The target is a tail assembly chaperone, or possibly one domain of it: MSSKSIEDRKAALFARTSTPVLLQSAATLEALSSPTADQRMVRAWTFDEIERRVGKITLDEEPEFERVYDETDSYLAALVALRPQLAK

The starting antibody Fv, numbered sequentially along each chain: VH: QVQLVQSGAEVKKPGASVKVSCKASGYTKKFTILNWVRQAPGQGLEWMGWIFPHLEITNYAQKVQGRVTMTADTSTSTAYMDLRSLRSDDTAVYYCARNGLLENDGTVSVTDVWGQGTTVTVSS VL: DIVMTQTPLSLSVTPGQPASISCKSSQSLLHSNGKTYLYWYLQKPGQPPQLLIYEVSNRFSGVPDRFSGSGSGTDFTLKISRVEAEDVGIYYCMQRLVYPLTFGQGTKVEIK

Folding the sequences together gives this model.
Amino acid sequence: MSSKSIEDRKAALFARTSTPVLLQSAATLEALSSPTADQRMVRAWTFDEIERRVGKITLDEEPEFERVYDETDSYLAALVALRPQLAK
Amino acid sequence: QVQLVQSGAEVKKPGASVKVSCKASGYTKKFTILNWVRQAPGQGLEWMGWIFPHLEITNYAQKVQGRVTMTADTSTSTAYMDLRSLRSDDTAVYYCARNGLLENDGTVSVTDVWGQGTTVTVSS
Amino acid sequence: DIVMTQTPLSLSVTPGQPASISCKSSQSLLHSNGKTYLYWYLQKPGQPPQLLIYEVSNRFSGVPDRFSGSGSGTDFTLKISRVEAEDVGIYYCMQRLVYPLTFGQGTKVEIK
Repeated sequence: MSSKSIEDRKAALFARTSTPVLLQSAATLEALSSPTADQRMVRAWTFDEIERRVGKITLDEEPEFERVYDETDSYLAALVALRPQLAK
Repeated sequence: QVQLVQSGAEVKKPGASVKVSCKASGYTKKFTILNWVRQAPGQGLEWMGWIFPHLEITNYAQKVQGRVTMTADTSTSTAYMDLRSLRSDDTAVYYCARNGLLENDGTVSVTDVWGQGTTVTVSS
Repeated sequence: DIVMTQTPLSLSVTPGQPASISCKSSQSLLHSNGKTYLYWYLQKPGQPPQLLIYEVSNRFSGVPDRFSGSGSGTDFTLKISRVEAEDVGIYYCMQRLVYPLTFGQGTKVEIK
């Protein structure tokens, strides 16, 4: 019911979205202080799609990811630090 | 100092869904991942996935991908695991856990905190 | 997925005697950073698992020194120098090198 339907909706949502546009959206969504339920859903889906494109953080990457996250208060900044192809 | 308190036992029919809650108390580091692990009766431990509660970013085990949704409500410090399309082999004790090894400016910090477990029984 | 295999699956030990549990992984748990991501847990009756040993040989806070871990690559051992009544439960090894996190089948330790 189901996981396929959800994954299909995510894929359709992002099918034509360039990575730079996706990063801009992620930055905006991360900065929200009191997101609505719909904004939280789109935020989670946006980060999930970015990670689908560049790979989820691996166990050996977690210490460096945490270090950058603690310094910046940003998941996106930490992800970009470990995925430099996103910085361009 | 951190405690994880889970919701009570559930009895479900095949095809139903279950949503287990896990409430955190006490202080933790800014970057916190919460793992979900289950244990079928008389069997070992099986990792189901993790959530980063602040943004609800998740990583699910392949075996449950598509049937599980992990969410969080940071205002109540509560995480949730929703497992759908239940089968008899989903009968298990479900744990939330904060466990990891972190290095911070040359200092090693190890955490190991588990919830008390939530028994989910799926029977016809 | 990395398969973790424990032997024996069950131990019956006279109080005060040593116990030894073996864990083998289907591939090396040594990372290029020099660390080996092998962990040991104890699940006492009616309780959630609790960490005993992290990264092969390091005792977690509060764990008695009668517990020791050793090994490298794919072969690991947990030793209890003198088993006490409070050590009864199921011992699991676990790897944290790659997702999914995987556990051994467990070794039940009981007092005879």

All structures and changes in binding here are computed predictions, unconfirmed by measurement.

## Heavy 56

What does heavy E56K do? Predicted binding is much weaker, and the starting design remains the incumbent. Heavy E56 forms a salt bridge with target R40, so a lysine probably replaces attraction with repulsion. The mutant cannot be placed reliably on the target.

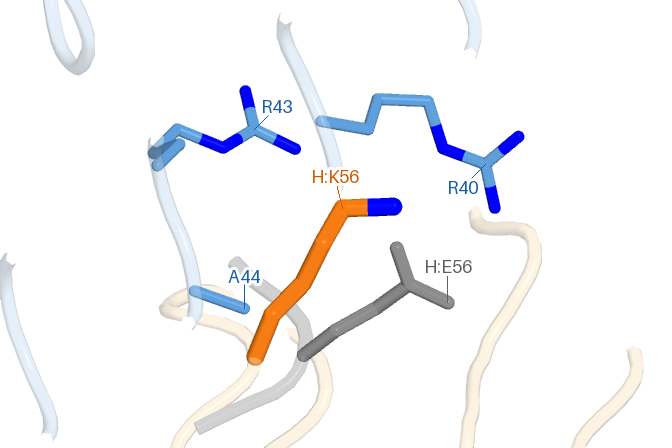
Heavy E56K, laid onto the earlier design's pose, near target R40, R43 and A44, with the old side chain gray, the new one orange and target residues blue. Only one of the repeated predictions is pictured each time, with dashes for its possible hydrogen bonds; only those that persist from model to model count as bonds in the text.

## Heavy 56 and 102

How does heavy E56H/L102R fare? Predicted affinity falls, so both swaps are dropped. Heavy H56 gives up the bridge to target R40 and only grazes A44. Heavy R102 keeps the leucine's contact with target E66 and adds a bridge to D70, but heavy F31 loses target F65, E66 and Y69. The new charge pair apparently cannot cover these losses.

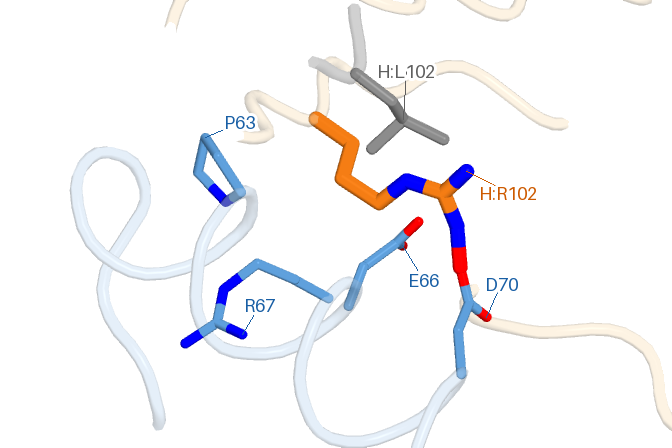
Heavy L102R beside target P63, E66, R67 and D70.

## Heavy 29

Does heavy K29N matter? Predicted binding is about the same, and the incumbent stays. The lysine's salt bridge to target E66 disappears, the asparagine finds no lasting partner, and heavy F31 slips off target F65. These contacts seem to contribute little.

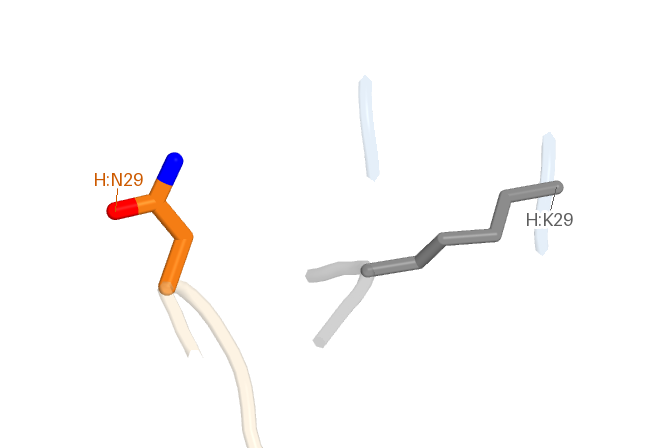
Heavy K29N, with the old binder laid onto the new pose and no target residue close enough to draw.

## Heavy 52 and 55, light 101

What happens with heavy F52Y/L55F plus light L101N? The mutant comes out far behind in the prediction and is discarded. In the incumbent, heavy F52 rests against target Y69 and Y75, heavy L55 against E30, R43, F47 and Y75, and light L101 against L59. Three hydrophobic side chains change at once and the pose becomes uncertain, so no single swap can be blamed.

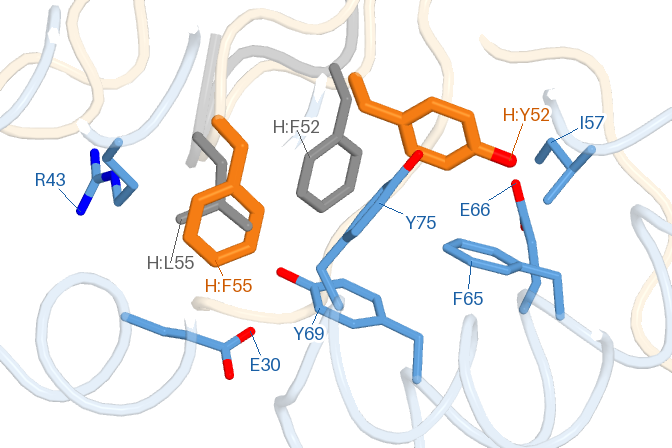
Heavy F52Y/L55F among target E30, R43, F65, Y69 and Y75.

## Heavy 55

What about heavy L55A alone? Predicted affinity falls sharply, and the leucine stays. No dependable pose emerges, but a methyl group is probably too short to fill the space among target E30, R43, F47 and Y75.

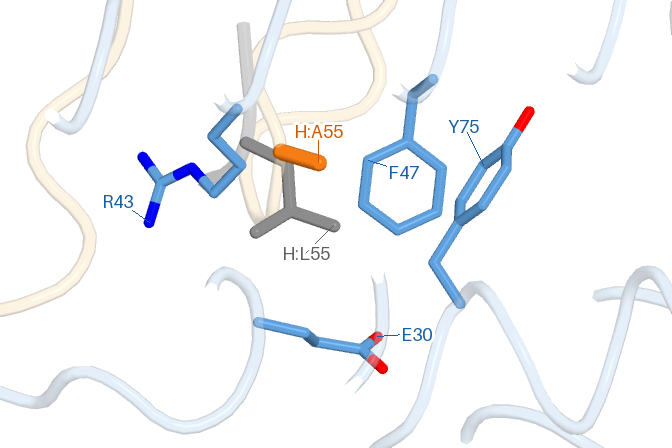
Heavy L55A with target E30, R43, F47 and Y75.

## Heavy 52

How does heavy F52T compare? Predicted binding is weaker, leaving the incumbent in place. The mutant's placement is uncertain, though a small, polar threonine is unlikely to match the broad face that phenylalanine offers target Y69 and Y75.

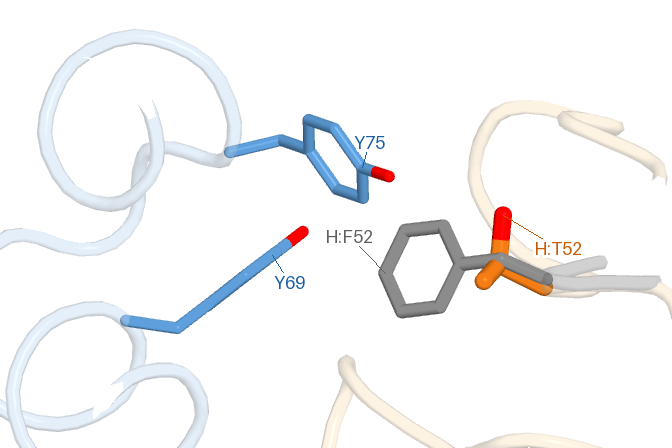
Heavy F52T beside target Y69 and Y75.

## Heavy 54

What does heavy H54K do? Predicted affinity rises, and this mutant becomes the incumbent. The histidine only brushes target R43 and Y69. The lysine forms a salt bridge with target D73 and a backbone hydrogen bond to R43, so the gain plausibly comes from turning a loose contact into definite polar ones.

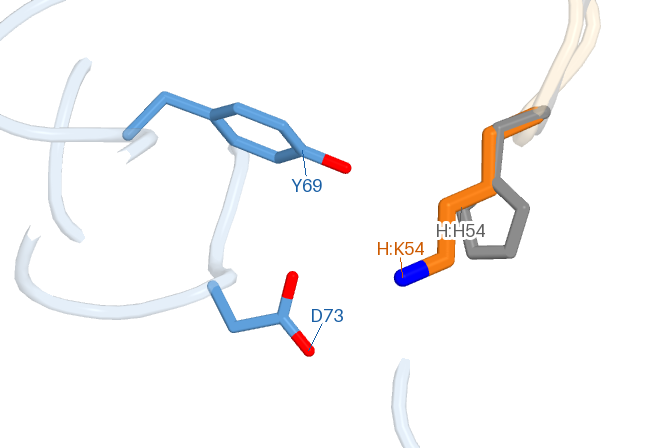
Heavy H54K near target Y69 and D73.

## Heavy 55 and 100

Where does heavy L55Y/G100S land? It comes out ahead in the prediction, and both swaps carry forward. Heavy Y55 keeps the leucine's partners, reaches target Y69 and hydrogen-bonds to E30. A ring tipped with a hydroxyl seems suited to this partly aromatic, partly charged patch.

Heavy S100 skims target E66, where glycine had no steady partner. Heavy L101 now meets target E66 and R67, and light Y37 meets D60. Meanwhile heavy T58 and N59 lose target K56, and heavy E56 loses its bridge to R40, which is evidently not indispensable. The tyrosine is the likelier contributor, but neither swap is tested alone.

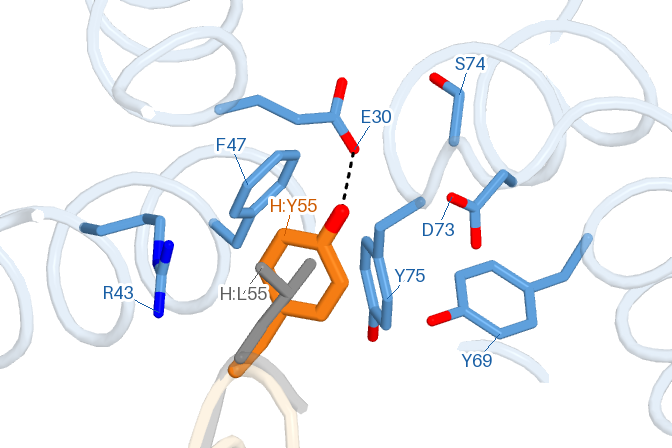
Heavy L55Y among target E30, R43, F47, Y69 and Y75.

## Heavy 108, light 99

What comes of heavy V108F plus light Y99N? Predicted binding is far weaker, and neither swap is kept. Light Y99 lies against target L59 and hydrogen-bonds to E62, while the shorter asparagine does neither. Heavy F108 loses the valine's faint touch on target P63, and heavy Y55 and L101 lose target Y69 and R67, respectively. New hydrogen bonds from heavy K54 to target Y69 and heavy S109 to target E62 apparently fail to compensate.

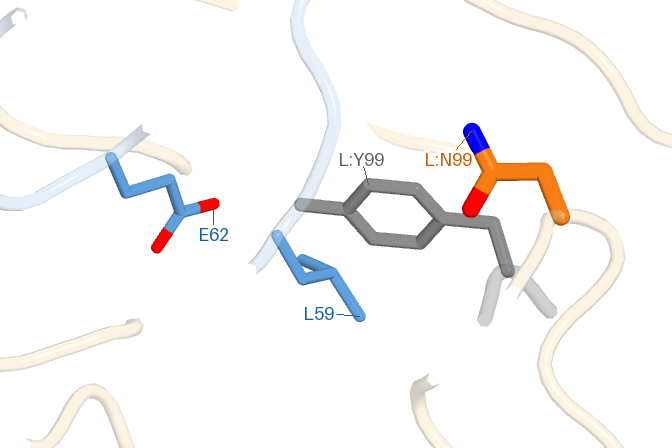
Light Y99N beside target L59 and E62.

## Heavy 55 and 106, light 96

How does heavy Y55K/G106T plus light R96S fare? Predicted affinity holds roughly level, so the incumbent stays. Heavy K55 loses the target's aromatic rings but still lies along E30 and R43, with a salt bridge to the first and a backbone hydrogen bond to the second. Light S96 keeps target L59 but loses the arginine's bridge to E62. Heavy T106, like the glycine, only grazes target P63.

The pose shifts, restoring bridges from heavy K29 to target E66 and heavy E56 to target R40 while shedding other contacts. Gains and losses may simply cancel.

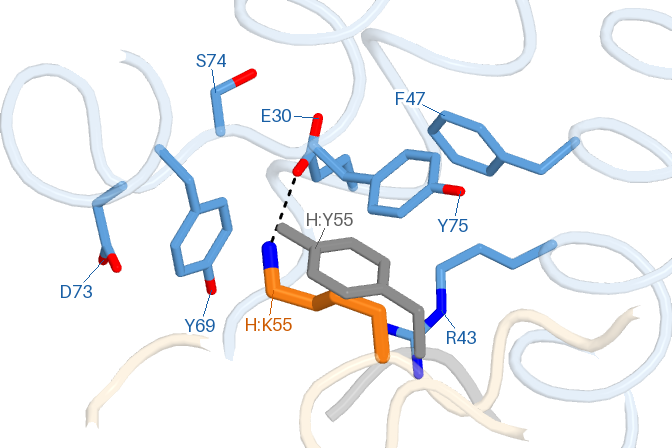
Heavy Y55K among target E30, R43, F47, Y69 and Y75.

## Heavy 33, light 31 and 99

What follows from heavy I33A plus light H31R/Y99F? Predicted affinity drops steeply, and all three are left behind. Light F99 still meets target L59 but lacks the hydroxyl that bonds to E62. Light R31 trades a hydrogen bond to target D60 for a salt bridge, and heavy 33 remains at the fringe of target E62. Heavy N99 gains a hydrogen bond to target E62, while heavy Y55 loses target Y69. Both mutants that remove light Y99 do badly, which hints that its hydroxyl matters, though both carry other swaps.

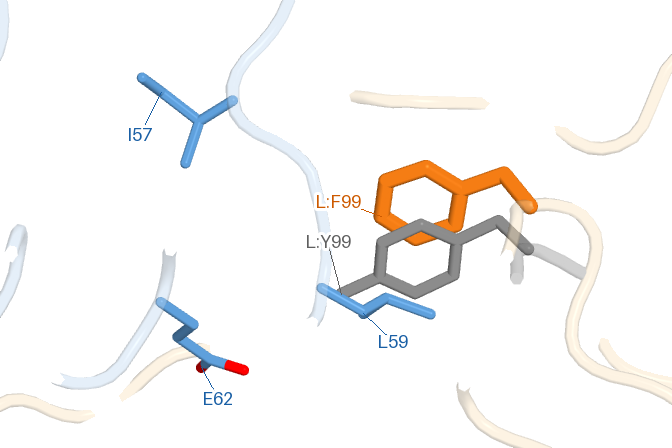
Light Y99F near target I57, L59 and E62.

## Heavy 32, 53 and 54

What does heavy T32N/P53L/K54N bring? Predicted binding is stronger, making this the new incumbent. Where threonine simply rests against target E66 and Y69, heavy N32 hydrogen-bonds to E66 and D70 while still touching Y69. Heavy N54 gives up the bridge to target D73, keeps the backbone bond to R43 and adds a hydrogen bond to Y69. Heavy 53 has no steady contact before or after.

Heavy K30 now bridges to target D70, heavy Y55 bonds to the backbone of target Y75, and heavy E56 regains target R40. The richer polar network may explain the gain, but the credit cannot be divided among the swaps.

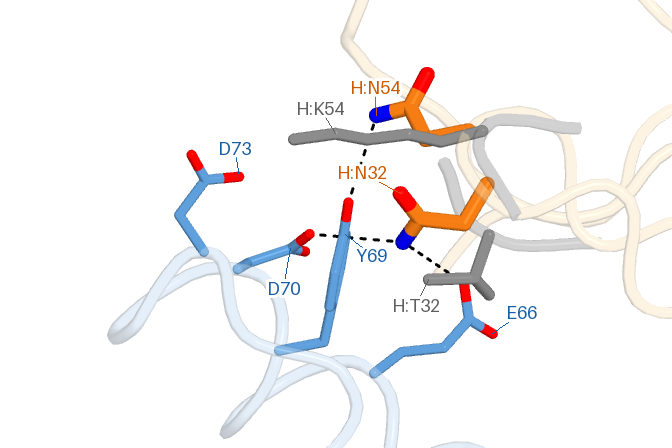
Heavy T32N/K54N with target E66, Y69, D70 and D73.

## Heavy 52 again

What does heavy F52Y do on its own? It comes out far behind in the prediction, so phenylalanine stays. Heavy F52 now nestles among target F65, Y69 and Y75. The mutant has no trustworthy pose, but its added hydroxyl may be crowded or buried without a partner. This swap could also account for the earlier result with heavy F52Y/L55F plus light L101N.

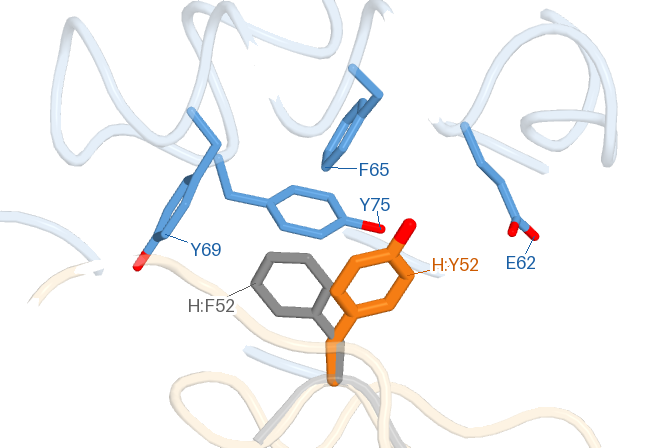
Heavy F52Y among target E62, F65, Y69 and Y75.

## Heavy 57, light 96

How does heavy I57V plus light R96S compare? Predicted affinity falls, and the incumbent is unchanged. Heavy I57 touches target A44, F47 and Y75, while valine, one carbon smaller, reaches only Y75. Light S96 again loses target E62. Heavy Y55 also loses its bond to the target Y75 backbone, and heavy E56 its bridge to target R40. Light R96S appears earlier in a neutral mutant, which casts suspicion on the valine without isolating it.

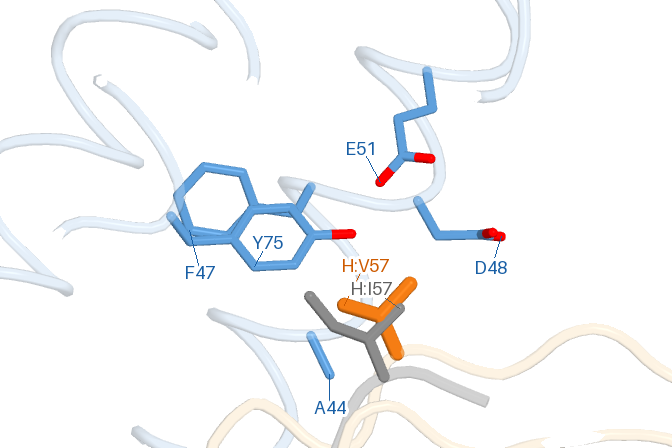
Heavy I57V near target A44, F47 and Y75.

## Heavy 33 and 52

What happens with heavy I33Y/F52I? Predicted binding is much weaker, and neither swap is adopted. Heavy Y33 presses against target E62 and E66, which isoleucine only skims, and heavy F31 regains target F65, E66 and Y69. However, heavy I52 keeps only Y75 of the target's aromatic trio, heavy N32 loses target E66 and Y69, and heavy K30 loses its bridge to target D70. Losing the ring at heavy 52 is a plausible cause, in line with heavy F52T.

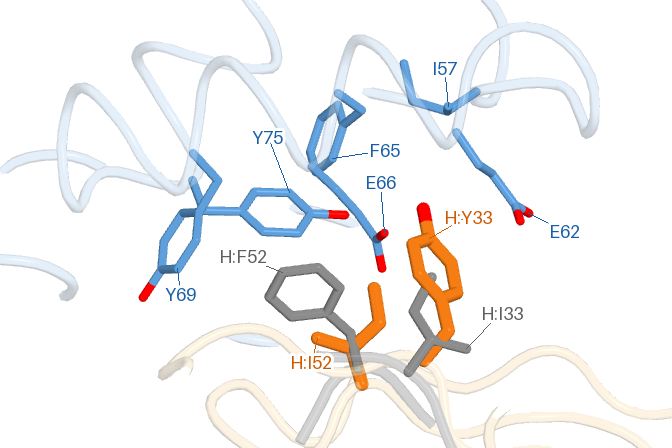
Heavy I33Y/F52I among target E62, F65, E66, Y69 and Y75.

## What this target wants

The best design carries heavy T32N/P53L/H54N/L55Y/G100S, and its predicted binding is far stronger than that of the start: VH: QVQLVQSGAEVKKPGASVKVSCKASGYTKKFNILNWVRQAPGQGLEWMGWIFLNYEITNYAQKVQGRVTMTADTSTSTAYMDLRSLRSDDTAVYYCARNSLLENDGTVSVTDVWGQGTTVTVSS VL: DIVMTQTPLSLSVTPGQPASISCKSSQSLLHSNGKTYLYWYLQKPGQPPQLLIYEVSNRFSGVPDRFSGSGSGTDFTLKISRVEAEDVGIYYCMQRLVYPLTFGQGTKVEIK

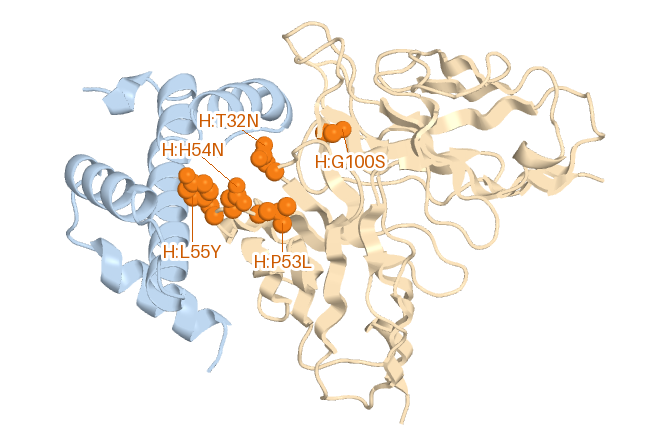
The final complex, with the target pale blue, the binder pale orange and side chains that differ from the start as orange spheres.

The predictions favor a heavy CDR2 fitted to the target's aromatic patch of F47, F65, Y69 and Y75. Heavy 52 does best as phenylalanine and heavy 57 probably as isoleucine. Heavy 55 needs reach toward target E30 and R43, which tyrosine supplies and lysine may too.

Around this core, they favor polar partners: heavy N32 for target E66 and D70, heavy K30 for target D70, asparagine or lysine at heavy 54, and glutamate at heavy 56 facing target R40. On the light chain, Y99 and R96 meet target L59 and E62, L101 meets L59, and H31 and Y37 meet D60.

They argue against a hydroxyl or a smaller side chain at heavy 52, alanine at heavy 55, a positive charge at heavy 56 and, less certainly, replacing light Y99. An extra salt bridge is no guarantee of higher predicted affinity, especially when neighbouring contacts are lost.